User: What surface does this antibody Fv cover on its target, a nuclear transport factor 2 family protein from an unclassified Novosphingobium?

Target: MIGAKRDSVCGRRYSGGNTKGERLMPVTTEDYVAIADHLARYCWHVDEGNEEGWIALWAEDAVFAGVTPEPVQGREALRQIVRMGQASGPGKTRHVAANLMCDYQGGRDRVHASYYNYVTNWADGAKMTVMAMSKAQLVRSGEGWLIQRQDSAMLVA

Starting design: VH: QVQLVQSGAEVVKPGASVKVSCKASGYKFLMYPIHWVRQAPGQGLEWIGSIFFGFLPTNYAQKFQGRATLTVDTSISTAYMELSRLRSDDTAVYYCTRADIFADRTIDVWGKGTTVTVSS VL: DIVMTQTPLSLSVTPGQPASISCKSSQSLLDSDGDDYLSWYLQKPGQSPQSLIYKVSNRASGVPDRFSGSGSGTDFTLKISRVEAEDVGVYYCGQLDGLRLTFGSGTKVEIK

Co-folded model of the target and the binder:
């Protein structure tokens, strides 16, 4: 861990609040890496059809919204996201979560994450099919994290 | 008001191709798959295939694999079904439909149908 | 592909009497969420098909309560408690397995 030693003192303890008056703090390096890994597992599980691995990344009462007609609520309903991807060709879709920003939301047990979801399809040549801007609320669960809610908005022409 | 408006009747010769359009309105086109279903005179409903824009390759019934091509133009919320190498037994009414694959897993909107007649 | 078998192929009913249509699937339609996913559609003479029942027993919008669906696993039934003249047409069961769809052969309902 290079460089972070001295430059990290610039206002790191306090950065201001969000529109609700809560303090927003960039997460620690350790929590950032854990959440980045969590989102990487999200992408691998959804792309490989691993329903159990994918739903385990979410809180029991989690919500997936913004790219479905209605919000998808609860772990069991979230299986449909994986099944949709597999119906047209297992292994032909790749999700990438990129440009991750994470801030603590009112303490160290809740994180607001922002990232792009970049999706390609390889069934008939290489095609980018979706670019979405995603915002997630994550909650600490033991030594790990769970996604409580993800809201996504697709970029459209 | 959710609507699927299909193109008009077609009369075509054996061996030719036909392309039927289906314009969607009243909902977010990208969020629902379109299924194509046909019905020959006096016969039942027969699934041709489905397309779900933005995510996945198309799906076809085995009978239509290699002859049917499903596409969309998202700028005008329109789906297309093209059927090639037409035979007399392809004479049918062709329906576009909208499916809800998350909550209800059913066809919830039907187009009015497009009659395709294959005649020498 | 899941094969859907309907019986009877046709049904002639005295007005005001009940009707019952059977649909059997070649494999279970029970999902891991505990629900069965089976739909019924009605095609009235000269019209496109319309949604009637989804998820075995849920009536689509505007469908009268004389229509009811039941069943589980591989065996499903549509009942009309009192057949009316407007109920004439061909009834189809269908299932949507992700992005693939299959239908039964249809049951024609007529008034005696």
């Amino acid at each position: 861990m290079i460089g972070a030693k001295r430059d990290s003192v610039c206002g790191r303890r306090y950065s201001g609040g969000n529109t609700k008056g809560e303090r927003l703090m960039p997460v620690t390096t350790e929590d950032y890496v854990a959440i980045a890994d969590h989102l990487a597992r999200y992408c691998w599980h959804v792309d490989e059809g691993n329903e159990e691995g994918w739903i385990a990344l979410w809180a029991e009462d989690a919500v997936f919204a913004g790219v479905t007609p209605e919000p998808v609520q609860g772990r069991e309903a979230l299986r449909q996201i994986v099944r949709m991807g597999q119906a047209s060709g297992p292994g032909k879709t790749r999700h990438v979560a990129a440009n991750l920003m994470c801030d603590y939301q009112g303490g160290r047990d809740r994180v607001h994450a922002s990232y792009y979801n970049y999706v390609t399809n390889w069934a008939d040549g290489a095609k980018m099919t979706v670019m979405a801007m995603s915002k997630a609320q994550l909650v600490r669960s033991g030594e790990g994290w769970l996604i409580q809610r993800q809201d996504s908005a697709m970029l459209v022409a | 008001q959710v609507q699927l408006v299909q193109s008009g009747a077609e009369v075509v010769k054996p061996g030719a191709s036909v392309k039927v359009s289906c314009k969607a309105s009243g909902y977010k086109f990208l969020m629902y798959p379109i299924h194509w279903v046909r019905q020959a005179p006096g016969q039942g409903l027969e699934w041709i295939g489905s397309i779900f824009f933005g995510f996945l390759p198309t799906n076809y019934a085995q009978k239509f694999q290699g002859r049917a091509t499903l596409t969309v133009d998202t700028s005008i919320s329109t789906a297309y079904m093209e059927l090639s190498r037409l035979r007399s037994d392809d004479t049918a009414v062709y329906y576009c439909t909208r499916a809800d694959i998350f909550a209800d897993r059913t066809i919830d909107v039907w187009g009015k149908g497009t009659t395709v007649t294959v005649s020498s | 592909d899941i094969v859907m078998t309907q019986t009877p192929l046709s049904l002639s009913v005295t007005p005001g009497q009940p009707a019952s249509i059977s649909c059997k699937s070649s494999q279970s339609l029970l999902d891991s969420d505990g629900d069965d996913y089976l739909s019924w559609y009605l095609q009235k003479p000269g019209q496109s098909p319309q949604s009637l029942i989804y998820k075995v027993s849920n009536r689509a919008s505007g469908v009268p309560d004389r229509f009811s669906g039941s069943g589980s696993g591989t065996d499903f039934t549509l009942k009309i408690s009192r057949v009316e003249a407007e109920d004439v047409g061909v009834y189809y069961c269908g299932q949507l397995d992700g992005l693939r769809l299959t239908f039964g052969s249809g049951t024609k309902v007529e008034i005696k």

Advisor: It covers the target helix around Q80 and M84, the loop around V67 and P69, and strand residues including V130 and M154. Numbering runs sequentially along each chain. All structures and binding effects here are computed, not measured.

User: The first candidate combines heavy-chain G54L, where glycine grazes target T129 and V130, with light-chain S32E, where serine hydrogen-bonds to target E76 and R83. Is it predicted to be the better binder?

Advisor: No, it is predicted far worse, with no reliable pose. Leucine may crowd the site, or glutamate may repel target E76.

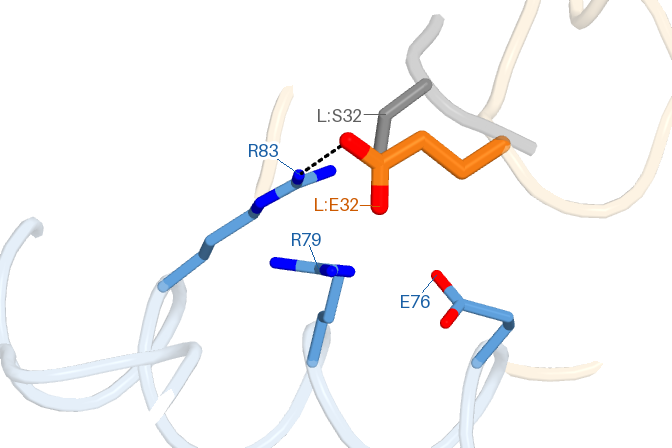
Light-chain S32E near target E76, R79 and R83, with the old side chain gray, the new one orange and target residues blue. Dashes in these pictures mark polar contacts in a single prediction; only those that persist from model to model count as bonds in the text.

User: Would heavy-chain F52R with R105N mature affinity? F52 rests against target M84, while R105 hydrogen-bonds to target Q80, near the similarly charged R83.

Advisor: No, predicted affinity erodes sharply, and no convincing complex emerges. Putting a charge against methionine may be costly, as may losing the hydrogen bond.

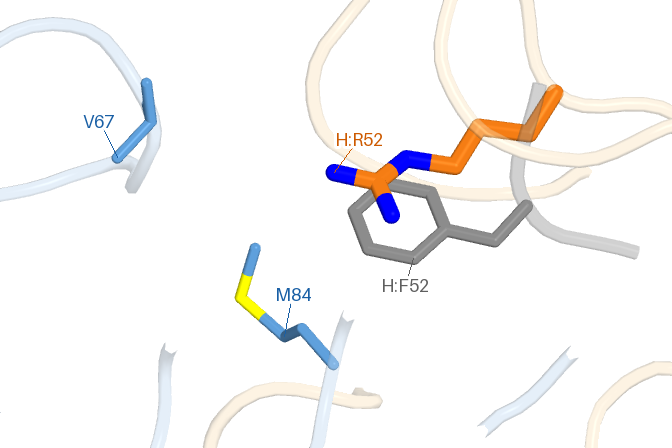
Heavy-chain F52R beside target V67 and M84.

User: How do heavy-chain F52Y and L56V affect the bound state? Both original residues touch target M84, and L56 also meets target G85.

Advisor: The modelled bound state is stabilised, making this the best design so far. Both replacements keep those contacts. Heavy-chain F55 gains target M84 and heavy-chain N59 gains target A87, although heavy-chain I101 loses its backbone hydrogen bond to target Q80. These conservative swaps may let the loop settle more snugly.

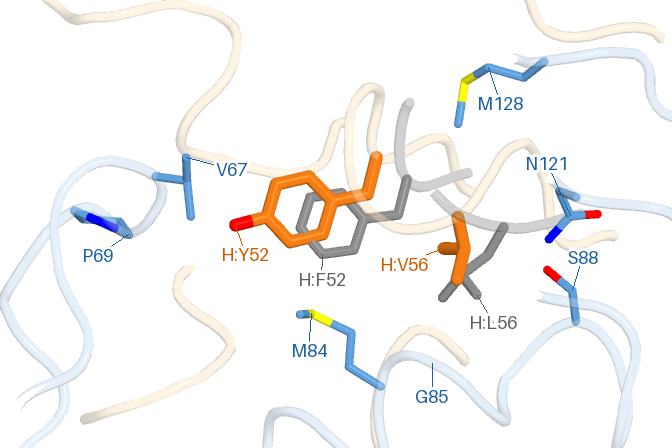
Heavy-chain F52Y and L56V around target V67, M84 and G85.

User: Heavy-chain F55 now lies against target V67, M84 and M154, and light-chain D31 forms a salt bridge with target R83. Does heavy-chain F55V with light-chain D31F bind more tightly?

Advisor: No, predicted binding is weaker. Valine reaches only target M84, phenylalanine touches target R83 without pairing with its charge, and neighbouring light-chain hydrogen bonds disappear. Losses on either chain could be responsible.

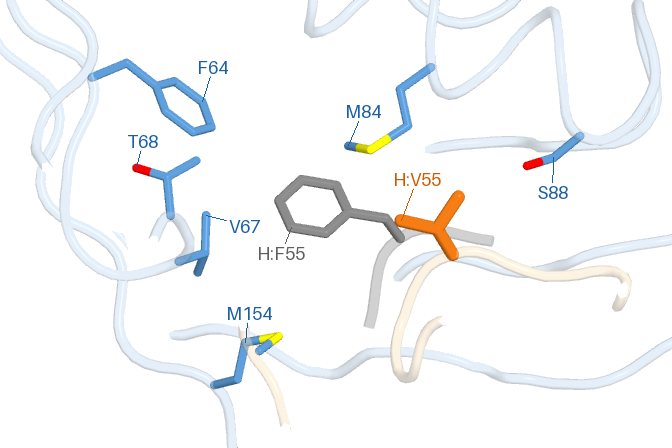
Heavy-chain F55V near target V67, M84 and M154.

User: Which way does affinity move with heavy-chain R105I and light-chain S32R? The arginine leans on target Q80, and the serine hydrogen-bonds to target E76 and R83.

Advisor: Steeply downward in the prediction, with no dependable pose. The new arginine may repel target R83, and isoleucine may suit the polar Q80 poorly.

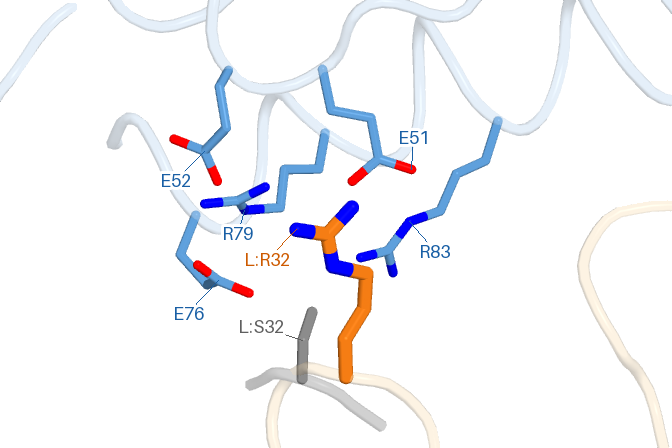
Light-chain S32R, laid onto the earlier design's pose, near target E76, R79 and R83.

User: Does heavy-chain F102S with light-chain D33H strengthen or weaken binding? F102 nestles among target T68, V72, Q80, I81 and M84, while D33 makes a backbone hydrogen bond with target E76.

Advisor: It is predicted to weaken binding greatly, leaving the pose uncertain. Serine probably cannot fill that largely hydrophobic pocket, though histidine may contribute too.

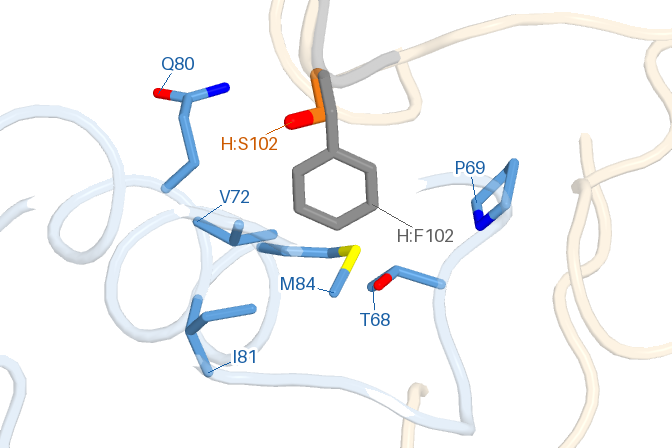
Heavy-chain F102S, laid onto the earlier design's pose, among target T68, V72, I81 and M84.

User: Next come heavy-chain V56A and D100N. V56 touches target M84 and G85, and D100 has no consistent contact. Is this the better binder?

Advisor: Yes, it is predicted far better and becomes the best design so far. Alanine only brushes those residues, while asparagine hydrogen-bonds to target E70. Replacing a negative charge with a hydrogen-bond donor plausibly suits that glutamate, but the smaller alanine may also help.

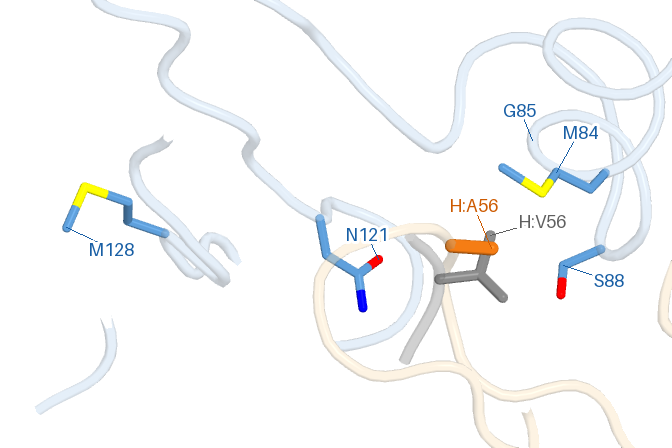
Heavy-chain V56A near target M84, G85 and N121.

User: Would heavy-chain Y32I with light-chain D33G mature affinity? The tyrosine sits on target P69, the aspartate against target E76.

Advisor: No, predicted affinity falls heavily. Isoleucine still touches target P69, but glycine hardly reaches E76. The pose shifts, and despite fresh contacts elsewhere, heavy-chain F55 leaves target V67 and M84. The original residues may help hold the antibody's orientation.

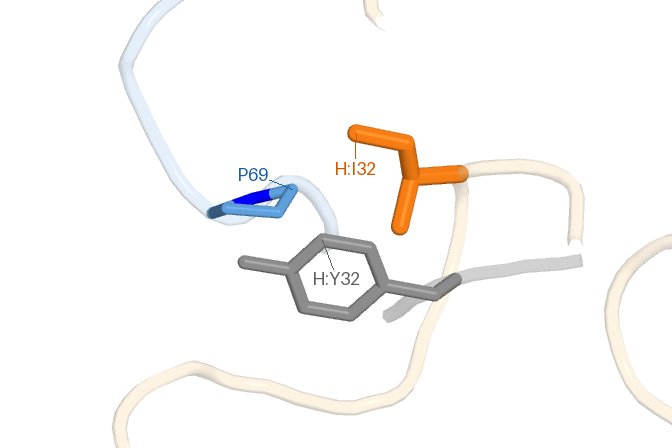
Heavy-chain Y32I beside target P69.

User: What do heavy-chain F102Y and A103V do to the bound state? F102 occupies its pocket by target I81 and M84, and A103 skims target E70.

Advisor: The modelled bound state is strongly destabilised. Both positions keep their contacts, which therefore explain little. Heavy-chain F55 loses target M84, and heavy-chain P57 loses target N121 and A123, so the added hydroxyl or bulk may disturb the wider fit.

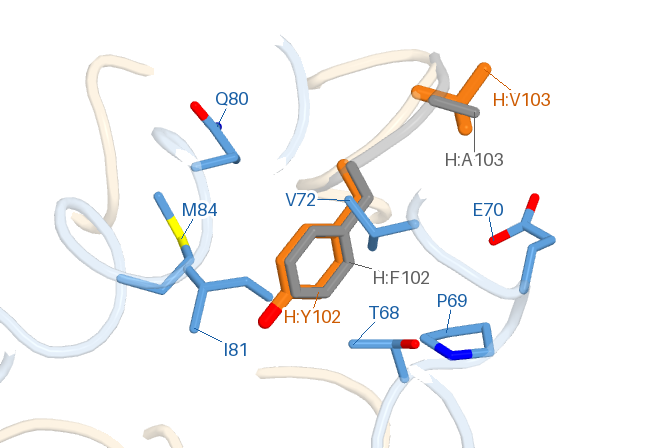
Heavy-chain F102Y and A103V around target E70, I81 and M84.

User: Does heavy-chain M31N with P57M bind more tightly? M31 covers target V67, T68 and P69, while P57 meets target K92, N121 and A123.

Advisor: Yes, predicted binding is tighter, giving a new best design so far. Asparagine hydrogen-bonds to the target T68 backbone, and methionine lies against target M84 and G85. Heavy-chain Y52 also gains a hydrogen bond to the target V67 backbone. Polar anchoring on the loop and nonpolar packing on the helix may both help.

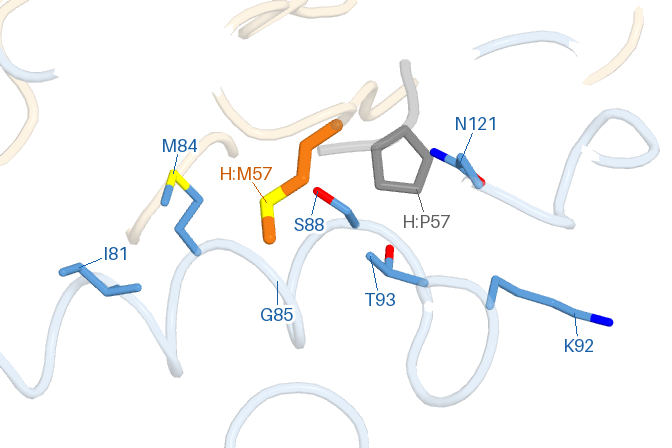
Heavy-chain P57M near target M84, G85, K92 and N121.

User: Where does affinity go with heavy-chain N31E and light-chain R100S? N31 has that backbone bond, and R100 touches target A87.

Advisor: Predicted affinity stays put, so neither swap is kept. Glutamate lies along target V67, T68 and P69 without the bond, serine scarcely reaches target A87, and heavy-chain Y52 loses its backbone bond too. New packing, including heavy-chain F55 on target I81, may compensate.

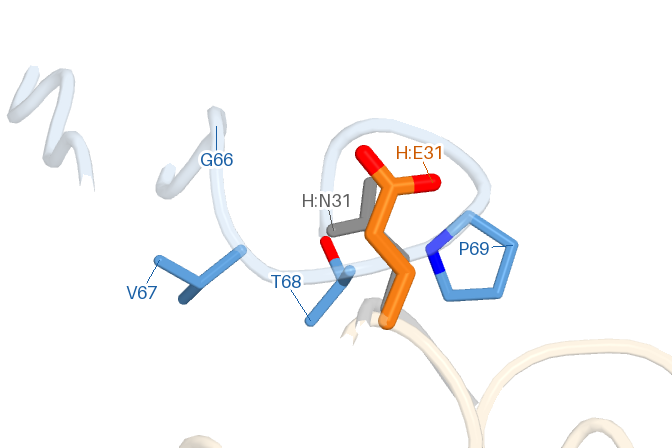
Heavy-chain N31E along target G66, V67, T68 and P69.

User: Do heavy-chain L30F and I51L strengthen or weaken binding? L30 contacts target M154, and I51 grazes target M128.

Advisor: Neither; predicted binding stays about the same, and the best design so far stands. Phenylalanine trades target M154 for V156, and leucine settles against target M128. This patch seems to tolerate different hydrophobic shapes.

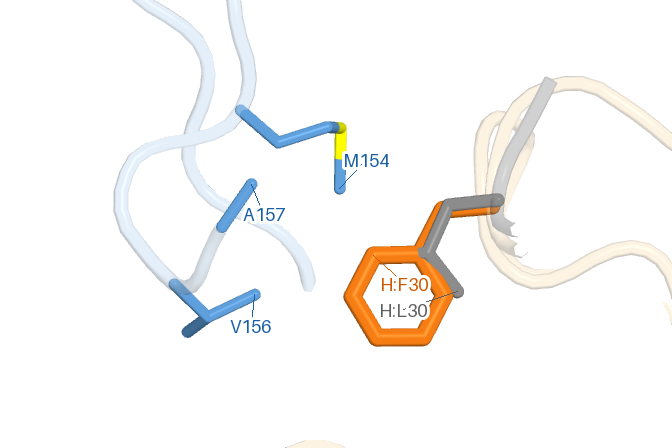
Heavy-chain L30F near target M154, V156 and A157.

User: Heavy-chain I101 touches target M84 and again has a backbone hydrogen bond to Q80, while light-chain G98 hardly reaches that methionine. Is heavy-chain I101P with light-chain G98L the better binder?

Advisor: Yes, it is predicted better and becomes the best design so far. Proline loses the bond but keeps target M84, and leucine spreads across target R83, M84 and A87. Leucine probably fills unused space, while proline may stiffen its loop.

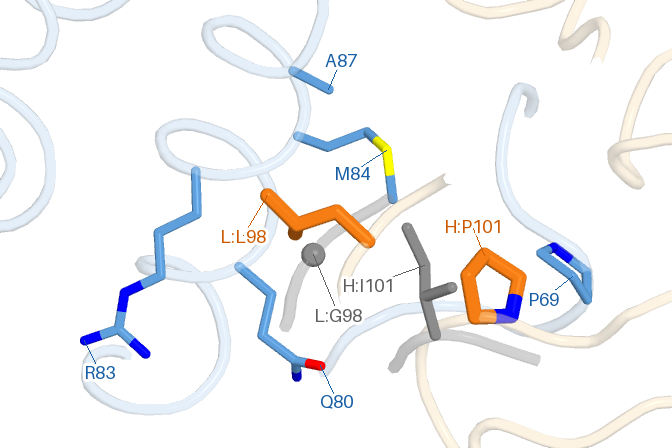
Heavy-chain I101P and light-chain G98L around target Q80, R83, M84 and A87.

User: Would light-chain S32M with L98F mature affinity? S32 now only skims target E76 and R83, and L98 covers target R83, M84 and A87.

Advisor: No, predicted affinity stays flat, so these swaps are dropped. Methionine leans on target R83, and phenylalanine exchanges target A87 for Q80. Heavy-chain P101 loses target M84, so gains and losses may cancel.

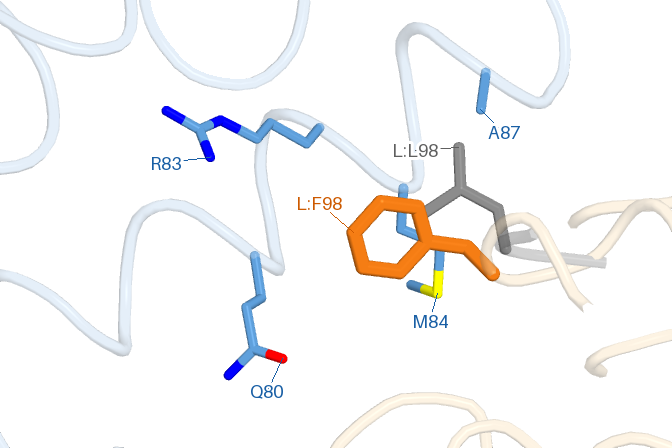
Light-chain L98F beside target Q80, R83, M84 and A87.

User: Which design is best overall?

Advisor: The candidate carrying heavy-chain M31N, F52Y, L56A, P57M, D100N and I101P with light-chain G98L. It is predicted to bind far better than the start, with a confidently modelled interface.

Final design: VH: QVQLVQSGAEVVKPGASVKVSCKASGYKFLNYPIHWVRQAPGQGLEWIGSIYFGFAMTNYAQKFQGRATLTVDTSISTAYMELSRLRSDDTAVYYCTRANPFADRTIDVWGKGTTVTVSS VL: DIVMTQTPLSLSVTPGQPASISCKSSQSLLDSDGDDYLSWYLQKPGQSPQSLIYKVSNRASGVPDRFSGSGSGTDFTLKISRVEAEDVGVYYCGQLDLLRLTFGSGTKVEIK

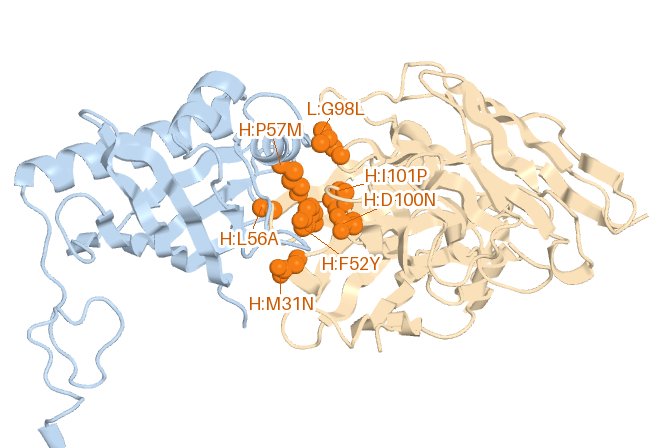
The final complex, with the target pale blue, the binder pale orange and side chains that differ from the start as orange spheres.

User: What does this target want from a binder?

Advisor: The predictions favor a hydrophobic cluster around target M84: aromatic rings at heavy-chain 52, 55 and 102, methionine and proline at heavy-chain 57 and 101, and leucine or phenylalanine at light-chain 98. Heavy-chain 56 does well small, and hydrophobic residues at heavy-chain 30 and 53 cover target M154.

Around that core, they favor heavy-chain Y32 on target P69, heavy-chain N100 bonding to target E70, and light-chain D31 pairing with target R83. Heavy-chain N31 can bond to the target loop's backbone, although a candidate with glutamate there fares comparably.

They argue against charge at heavy-chain 52 or light-chain 32, shrinking heavy-chain Y32 or F55, and replacing heavy-chain F102, even with tyrosine. Every swap comes paired with another, so these preferences for individual positions remain inferences.